Q: The target is the 13 kDa ribonucleoprotein-associated protein of Schizosaccharomyces pombe: MSVNPKAFPLADSGLTQQILDLVQQASHYKQLRKGANEATKTLNRGISEFIVMAADTEPIEILLHLPLLCEDKNVPYVFVPSKAALGRACGVSRPVISASITTNEASDLLPQIQAIKLAIEKLLI

The starting minibinder is: SEEEREREFERKNRENKEEARKKFRELYKDEEEFEEKWEIVDMFFEINGNIDLSEKRIKKFIAESFARVLRKLVPDITDKELDELVELFVID

Structure prediction before any mutation:
């Protein structure tokens, strides 16, 4: 099973686990918006900390505006390998192709969010 | 208001999608094949077609991505047929 080369940057297994764990916690803290359309809205509204996408999305082209929008808004973004795994982390039984971790300045999640953002930056080097 | 702009954009997108469905149906003789391929086009309209972006660069990128996928779905699509579908997808 090959990963689509347009799914860049792709998190390795260790970072993927950290991202999925944070997604699950963000869902509990109500700092998560699920779906590509919802992710786009959070970017337009300026309330996104970072965007997660699934590399096995078909056709992947329905996601590819998100990297461009993230770059314009200076929001980090990353692909994880599996939409099924992302869906489970989001707390739903269906696949999820993209999700947005939303801003909350008072959140206990801030240190974890910042750690993930730094790890994503390392992928771009 | 921004909410009113979003509703107007979504209404126009739904109207254009309905017209696009009619045009796309004409490209296939088999109803089952049409339905299968239409699911992909439907995703573009529902996700990318509802994006109200002022940035022309990103709108152009989305339109080019849609055109590329249409050519894969309908290898014999004519330029005229392709342009008509892309025009319905891109909202000014």
């Amino acid at each position: 099973m090959s990963v689509n080369p347009k799914a860049f940057p792709l998190a390795d297994s260790g970072l993927t686990q950290q991202i999925l764990d944070l997604v699950q916690q963000a869902s509990h803290y109500k700092q998560l918006r699920k779906g590509a359309n919802e992710a786009t809205k959070t970017l337009n509204r300026g309330i996104s900390e970072f965007i997660v996408m699934a590399a096995d999305t078909e056709p992947i082209e329905i996601l590819l505006h998100l990297p461009l929008l993230c770059e314009d808004k200076n929001v980090p973004y990353v692909f994880v390998p599996s939409k099924a795994a992302l869906g489970r982390a989001c707390g739903v039984s269906r696949p999820v192709i993209s999700a947005s971790i939303t801003t909350n300045e008072a959140s206990d999640l801030l240190p974890q969010i910042q750690a993930i953002k730094l790890a994503i930056e390392k992928l771009l080097i | 208001s921004e909410e009113e702009r979003e509703r107007e954009f979504e209404r126009k997108n739904r109207e254009n999608k309905e017209e696009a469905r009619k045009k796309f149906r004409e490209l296939y003789k088999d109803e089952e094949e049409f339905e299968e391929k239409w699911e992909i086009v439907d995703m573009f309209f529902e996700i990318n077609g509802n994006i109200d972006l002022s940035e022309k660069r990103i709108k152009k990128f989305i339109a080019e991505s849609f055109a590329r996928v249409l050519r894969k779905l309908v290898p014999d699509i004519t330029d005229k047929e392709l342009d008509e579908l892309v025009e319905l997808f891109v909202i000014d």

A: All structures and binding effects here are computed rather than measured, and may be mistaken.

Q: What does F61->L do in the binder's third helix?

A: The predicted effect is negative. Binder F61 rests against target L64 and L68, while leucine reaches only L68. The smaller side chain probably covers this hydrophobic patch less well.

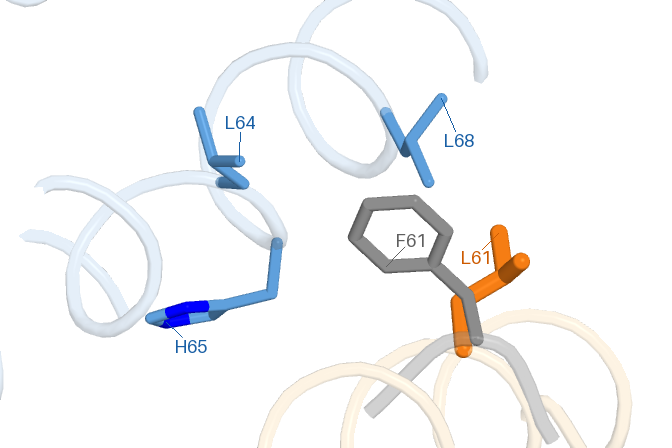
F61->L beside target L64, H65 and L68, with the old side chain gray, the new one orange and target residues blue. Here and below, any dashes link polar atoms that lie close in one sampled model; the text follows the consensus of the predictions, so the two can differ.

Q: What about I47->M, in the second helix, with F61->M?

A: This mutant scores far below the parent sequence. The edits replace binder side chains that touch target I62, L64 and L68. Flexible methionines may fit less snugly, but the mutant has no reliable modelled placement, so its contacts cannot explain the loss.

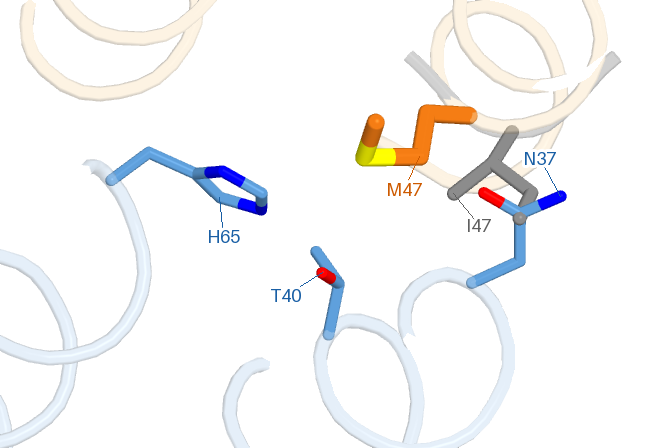
I47->M near target N37, T40 and H65, with the old binder overlaid on the new pose.

Q: And R68->V in the third helix?

A: It is predicted to be advantageous and joins the parent sequence. The arginine holds a positive charge near target K6, whereas valine lies against target E61. Replacing repulsion with a compact contact plausibly explains the gain.

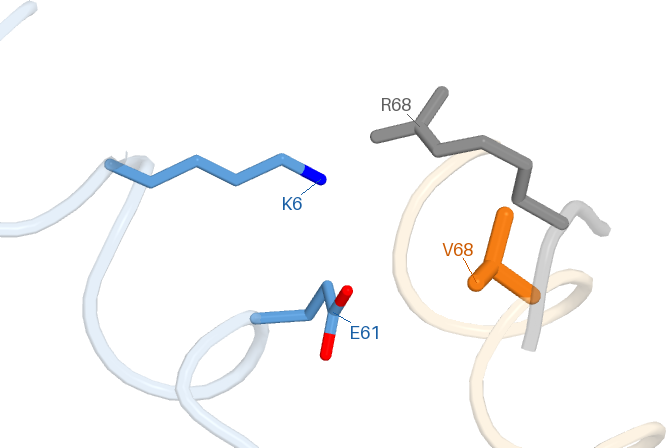
R68->V with target K6 and E61.

Q: How do E46->H, N50->W, I51->D and K72->N fare together?

A: They are predicted to be tolerated, and the parent sequence stays. Binder position 50 loses its hydrogen bonds to target N37 and N44, and position 72 its salt bridge to target E61. The new D51 hydrogen-bonds to target N44, and binder E2 and E6 pair with target R45 and K41, which may compensate.

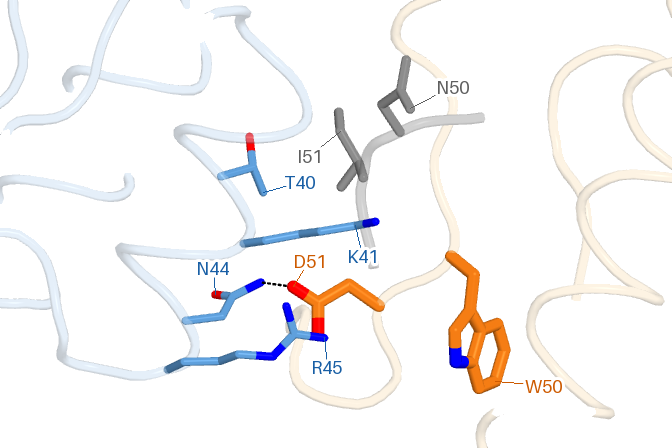
I51->D and N50->W near target T40, K41, N44 and R45, with the old binder overlaid on the new pose.

Q: And N50->W alone?

A: The predicted effect is strongly negative. Binder N50, ending the second helix, hydrogen-bonds to target N37 and, through its backbone, N44. Tryptophan leans on target N37 and K41 without those bonds. The previous mutant's other edits apparently cushion this loss.

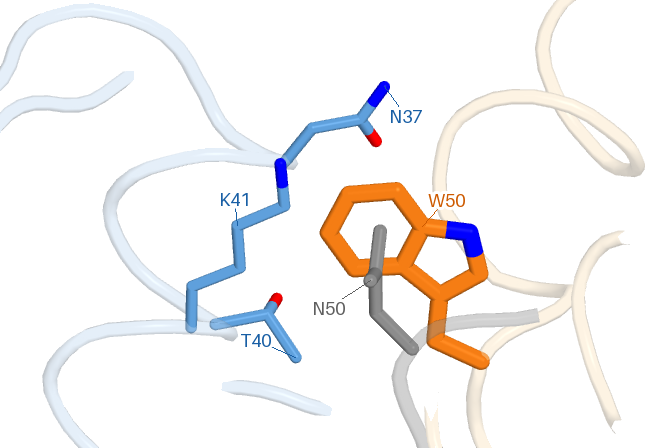
N50->W with target N37, T40 and K41.

Q: What happens with I47->T and R57->K?

A: The pair is predicted to be damaging. Lysine preserves the salt bridge to target D72. Threonine keeps target I62 and gains A36 but leaves N37 and H65, while binder N50 loses its hydrogen bonds. The smaller, more polar threonine seems the likelier cause, though neither edit is isolated.

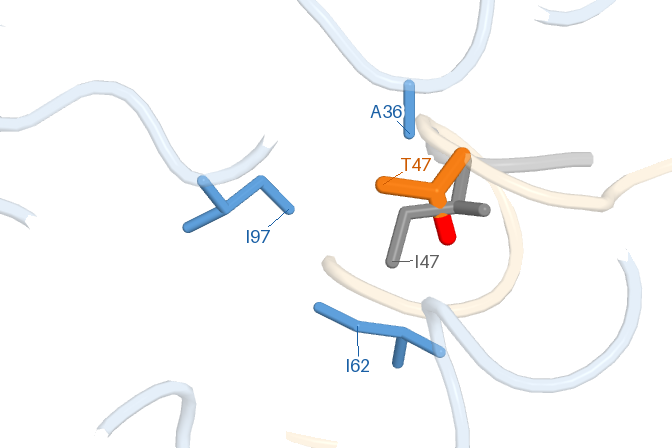
I47->T near target A36, I62 and I97, with the old binder overlaid on the new pose.

Q: What about M43->V, F44->V, I51->A and S65->M?

A: The mutant scores level with the parent sequence. Shortened binder residues 43 and 51 let go of target I62 and T40 respectively, though V44 still reaches I62. Binder M65 settles against target E61 and L64, perhaps offsetting the losses.

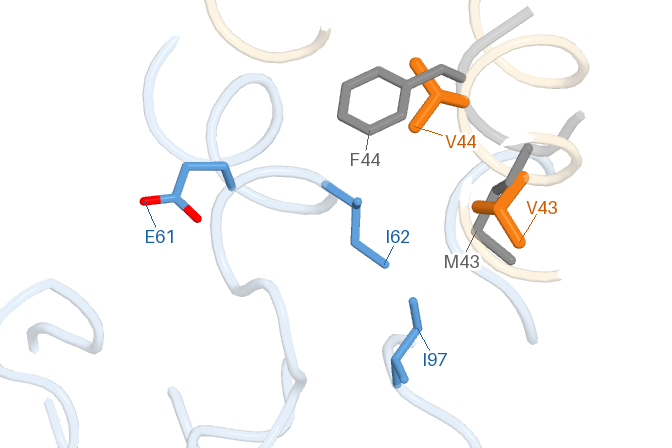
F44->V and M43->V with target E61, I62 and I97.

Q: And N50->S with V69->A?

A: The predicted effect is positive, and both are carried forward. Serine keeps the backbone hydrogen bond to target N44 and fits against T40 and K41, while alanine retains target P59 but gives up E61. Binder M43 and E46 now contact target N37, and binder I47 meets target A36. Smaller side chains may let the second helix seat better, but the credit cannot be divided.

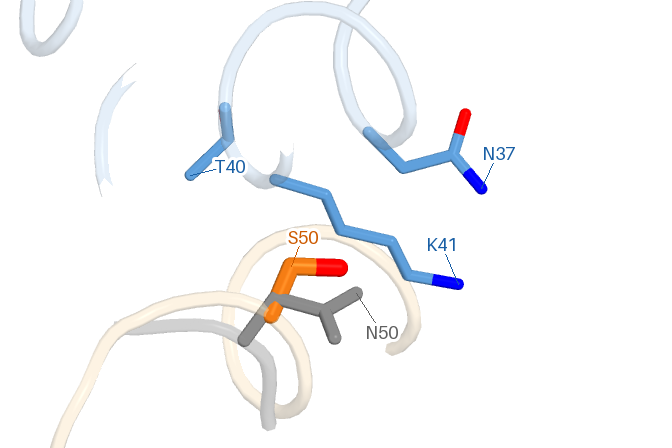
N50->S with target N37, T40 and K41.

Q: What do M43->E and S65->N do?

A: The predicted effect is neutral, so neither is kept. Glutamate still touches target I62 and adds a hydrogen bond to the backbone of target N37, while asparagine stays against target E61. Losses elsewhere, including binder I58 against target L69, may cancel any gain.

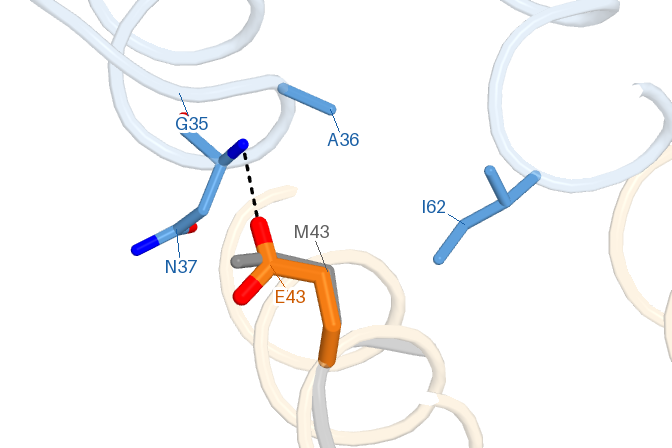
M43->E with target G35, A36, N37 and I62.

Q: How about F44->S with F61->W?

A: This is predicted to be severely damaging. Tryptophan keeps target L64, H65 and L68, even hydrogen-bonding to the L64 backbone. However, serine only grazes target I62, which binder M43 and I47 also leave. Poorer hydrophobic cover there is a plausible cause, although tryptophan's bulk could contribute.

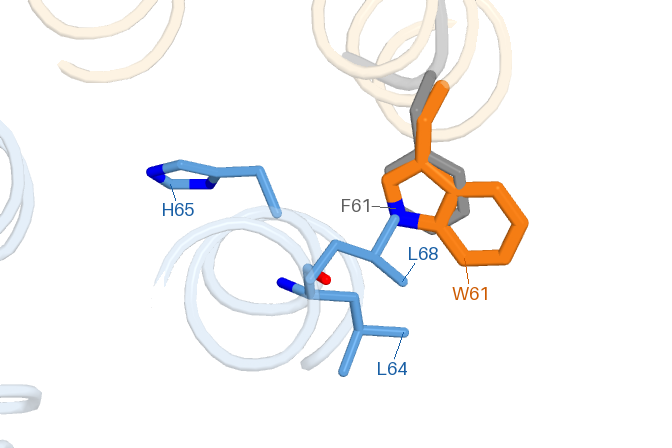
F61->W with target L64, H65 and L68.

Q: And S65->N by itself?

A: It is predicted to be tolerated, without benefit. Serine and asparagine are both small and polar, and both sit against target E61.

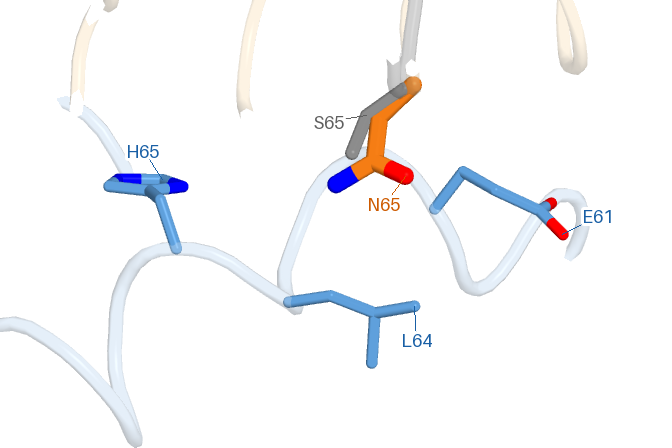
S65->N with target E61, L64 and H65.

Q: What if M43->E and S65->N come with I62->L and D92->N?

A: The mutant scores about the same as the parent sequence. Binder E43 still meets target I62, binder L62 keeps target H65, and binder N65 keeps target E61. The binder's last residue has no lasting target contact in either form, so the interface changes little.

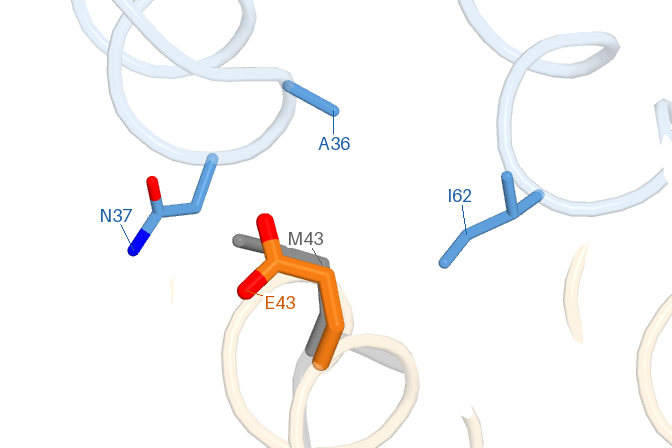
M43->E with target A36, N37 and I62.

Q: What about E26->K, N48->H, E55->L and I62->L?

A: The predicted effect is neutral. Binder positions 26 and 48 do not steadily engage the target, and position 62 stays on target H65. In the binder's loop, leucine at 55 removes both a repulsion with target D72 and a salt bridge with target K73, possibly an even trade.

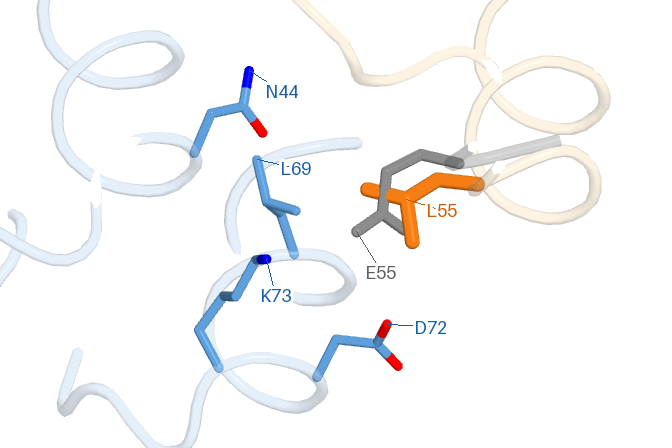
E55->L with target N44, L69, D72 and K73.

Q: And D52->F with E55->Y in that loop?

A: They are predicted to be tolerated. Phenylalanine loses the aspartate's contact with target N44, and tyrosine merely brushes target D72. Neither ring finds a target surface to cover, which may be why the added bulk brings nothing.

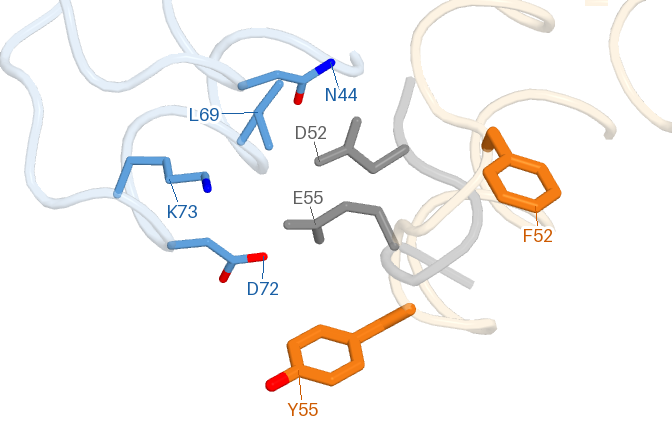
E55->Y and D52->F with target N44, L69, D72 and K73.

Q: How do S50->D and E55->D compare?

A: They score on a par with the parent sequence. Binder D50 leaves target T40 but keeps K41 and the bond to N44, which uses the binder's backbone and so does not require serine. Binder D55 remains near the like-charged target D72 and no longer pairs with K73, suggesting that this salt bridge matters little.

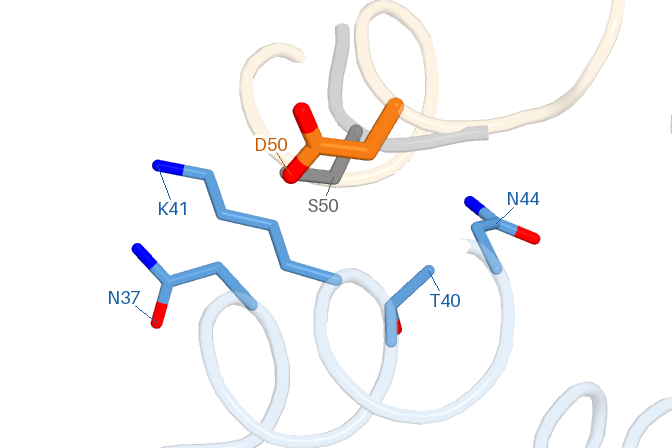
S50->D with target N37, T40, K41 and N44.

Q: What follows from R57->F and S65->K in the third helix?

A: The predicted effect is again neutral. Phenylalanine forfeits the salt bridge to target D72 and hardly reaches L68. Lysine stretches along target E61 and L64 but brings its charge near K6. The added packing may balance the poorer electrostatics.

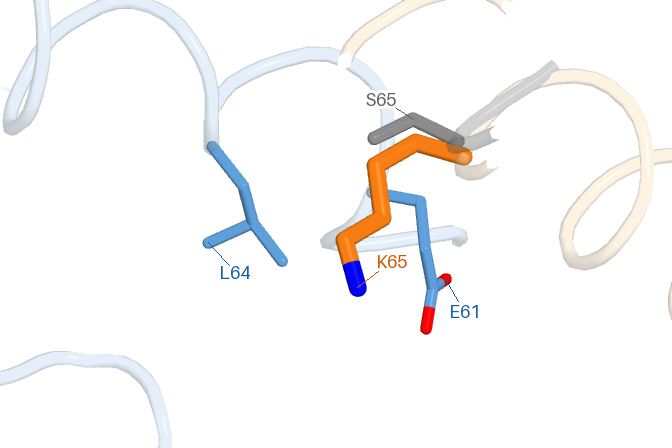
S65->K with target E61 and L64.

Q: And M43->E, S50->N, F61->K and V68->I?

A: The set is predicted to be tolerated. Binder E43 and N50 hydrogen-bond to target N37, and binder I68 stays on target E61. Binder K61 loses target H65 but spans L64 and L68. Its long carbon chain may partly stand in for the ring, reaching where leucine does not, though the other edits could mask a cost.

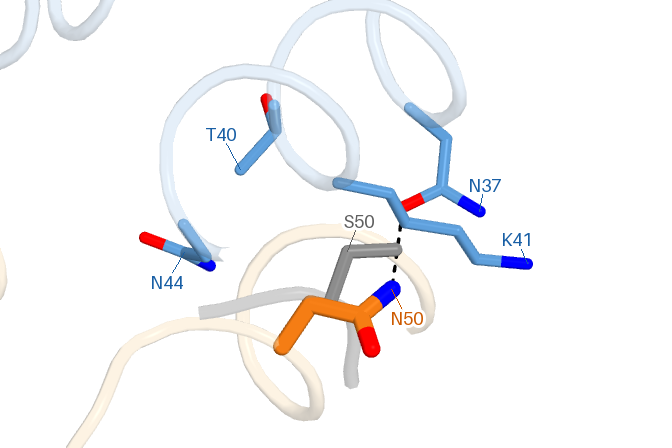
S50->N with target N37, T40, K41 and N44.

Q: What about I58->F and A69->N?

A: The mutant scores far below the parent sequence. Binder position 58 still touches target L68 and L69, and position 69 still touches target P59, so these contacts do not explain the drop. The larger side chains may shift the binder, since its M43 and E46 lose target N37 and its S50 loses target K41.

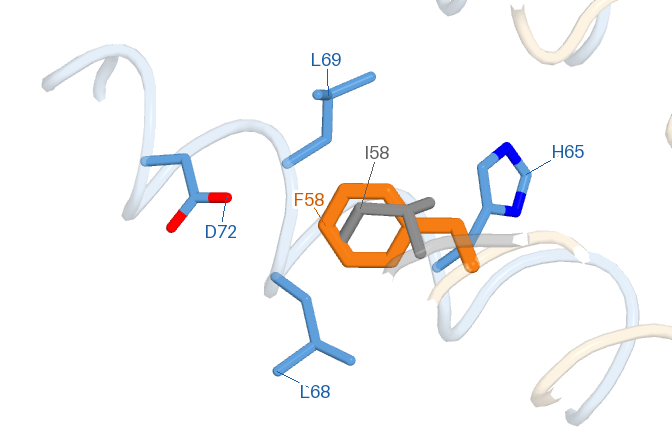
I58->F with target H65, L68, L69 and D72.

Q: And M43->E, D52->P, E55->L and S65->N?

A: This mutant scores above the parent sequence and replaces it. Binder E43 hydrogen-bonds to the backbone of target N37, and binder N65 stays on target E61. Proline loosens the contact with target N44, while leucine skims target L69 and removes the charge near D72 and K73. Since M43->E with S65->N is neutral, the loop edits appear to tip the balance. Proline may stiffen the loop, and shedding negative charge may help, but neither loop edit is isolated.

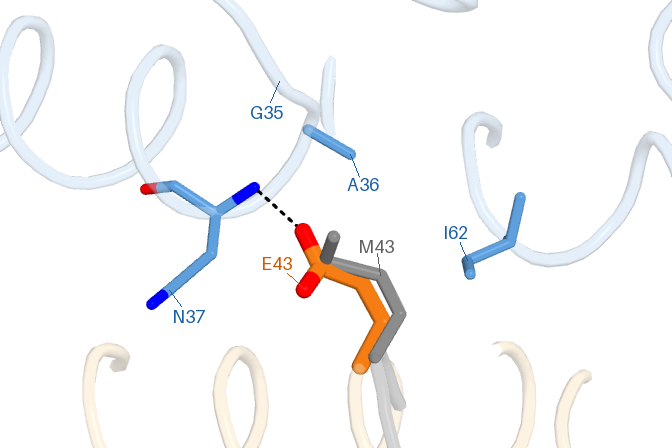
M43->E with target G35, A36, N37 and I62.

Q: Which design is best overall?

A: That last mutant, whose predicted binding scores far above the start. It carries M43->E, N50->S, D52->P, E55->L, S65->N, R68->V and V69->A, and its interface is modelled with confidence. Its sequence is: SEEEREREFERKNRENKEEARKKFRELYKDEEEFEEKWEIVDEFFEINGSIPLSLKRIKKFIAENFAVALRKLVPDITDKELDELVELFVID

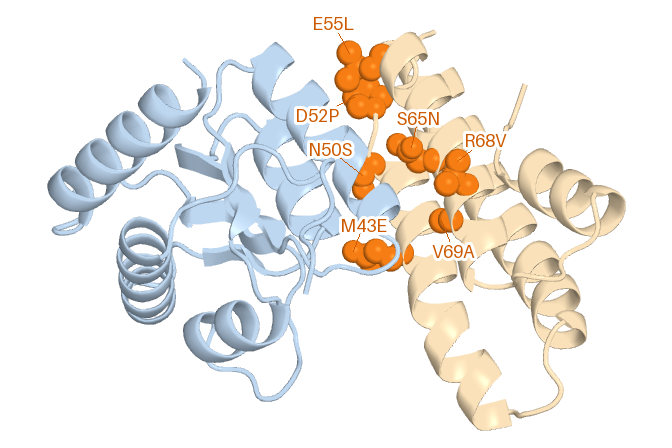
The final complex, with the target pale blue, the binder pale orange and side chains that differ from the start as orange spheres.

Q: What does this target want from a binder?

A: The predictions favor well-sized hydrophobic side chains on the second and third helices: binder F44 on target E61 and I62, binder I47 on target A36, N37 and H65, binder I58 on target L69, and binder F61 across target L64, H65 and L68.

Around that core, they favor a small polar residue at binder position 50, bonding to target N37 and N44, an uncharged branched one at 68 against target E61, and a small one at 69 against target P59. Binder positions 43 and 65 accept varied side chains, and the best loop has proline at 52 and leucine at 55.

They argue against arginine at binder position 68 near target K6, leucine at 61, and tryptophan alone at 50. With less certainty, because the edits come in pairs, they also disfavor small polar residues at 44 or 47, methionines at 47 and 61, tryptophan at 61, and phenylalanine at 58 with asparagine at 69.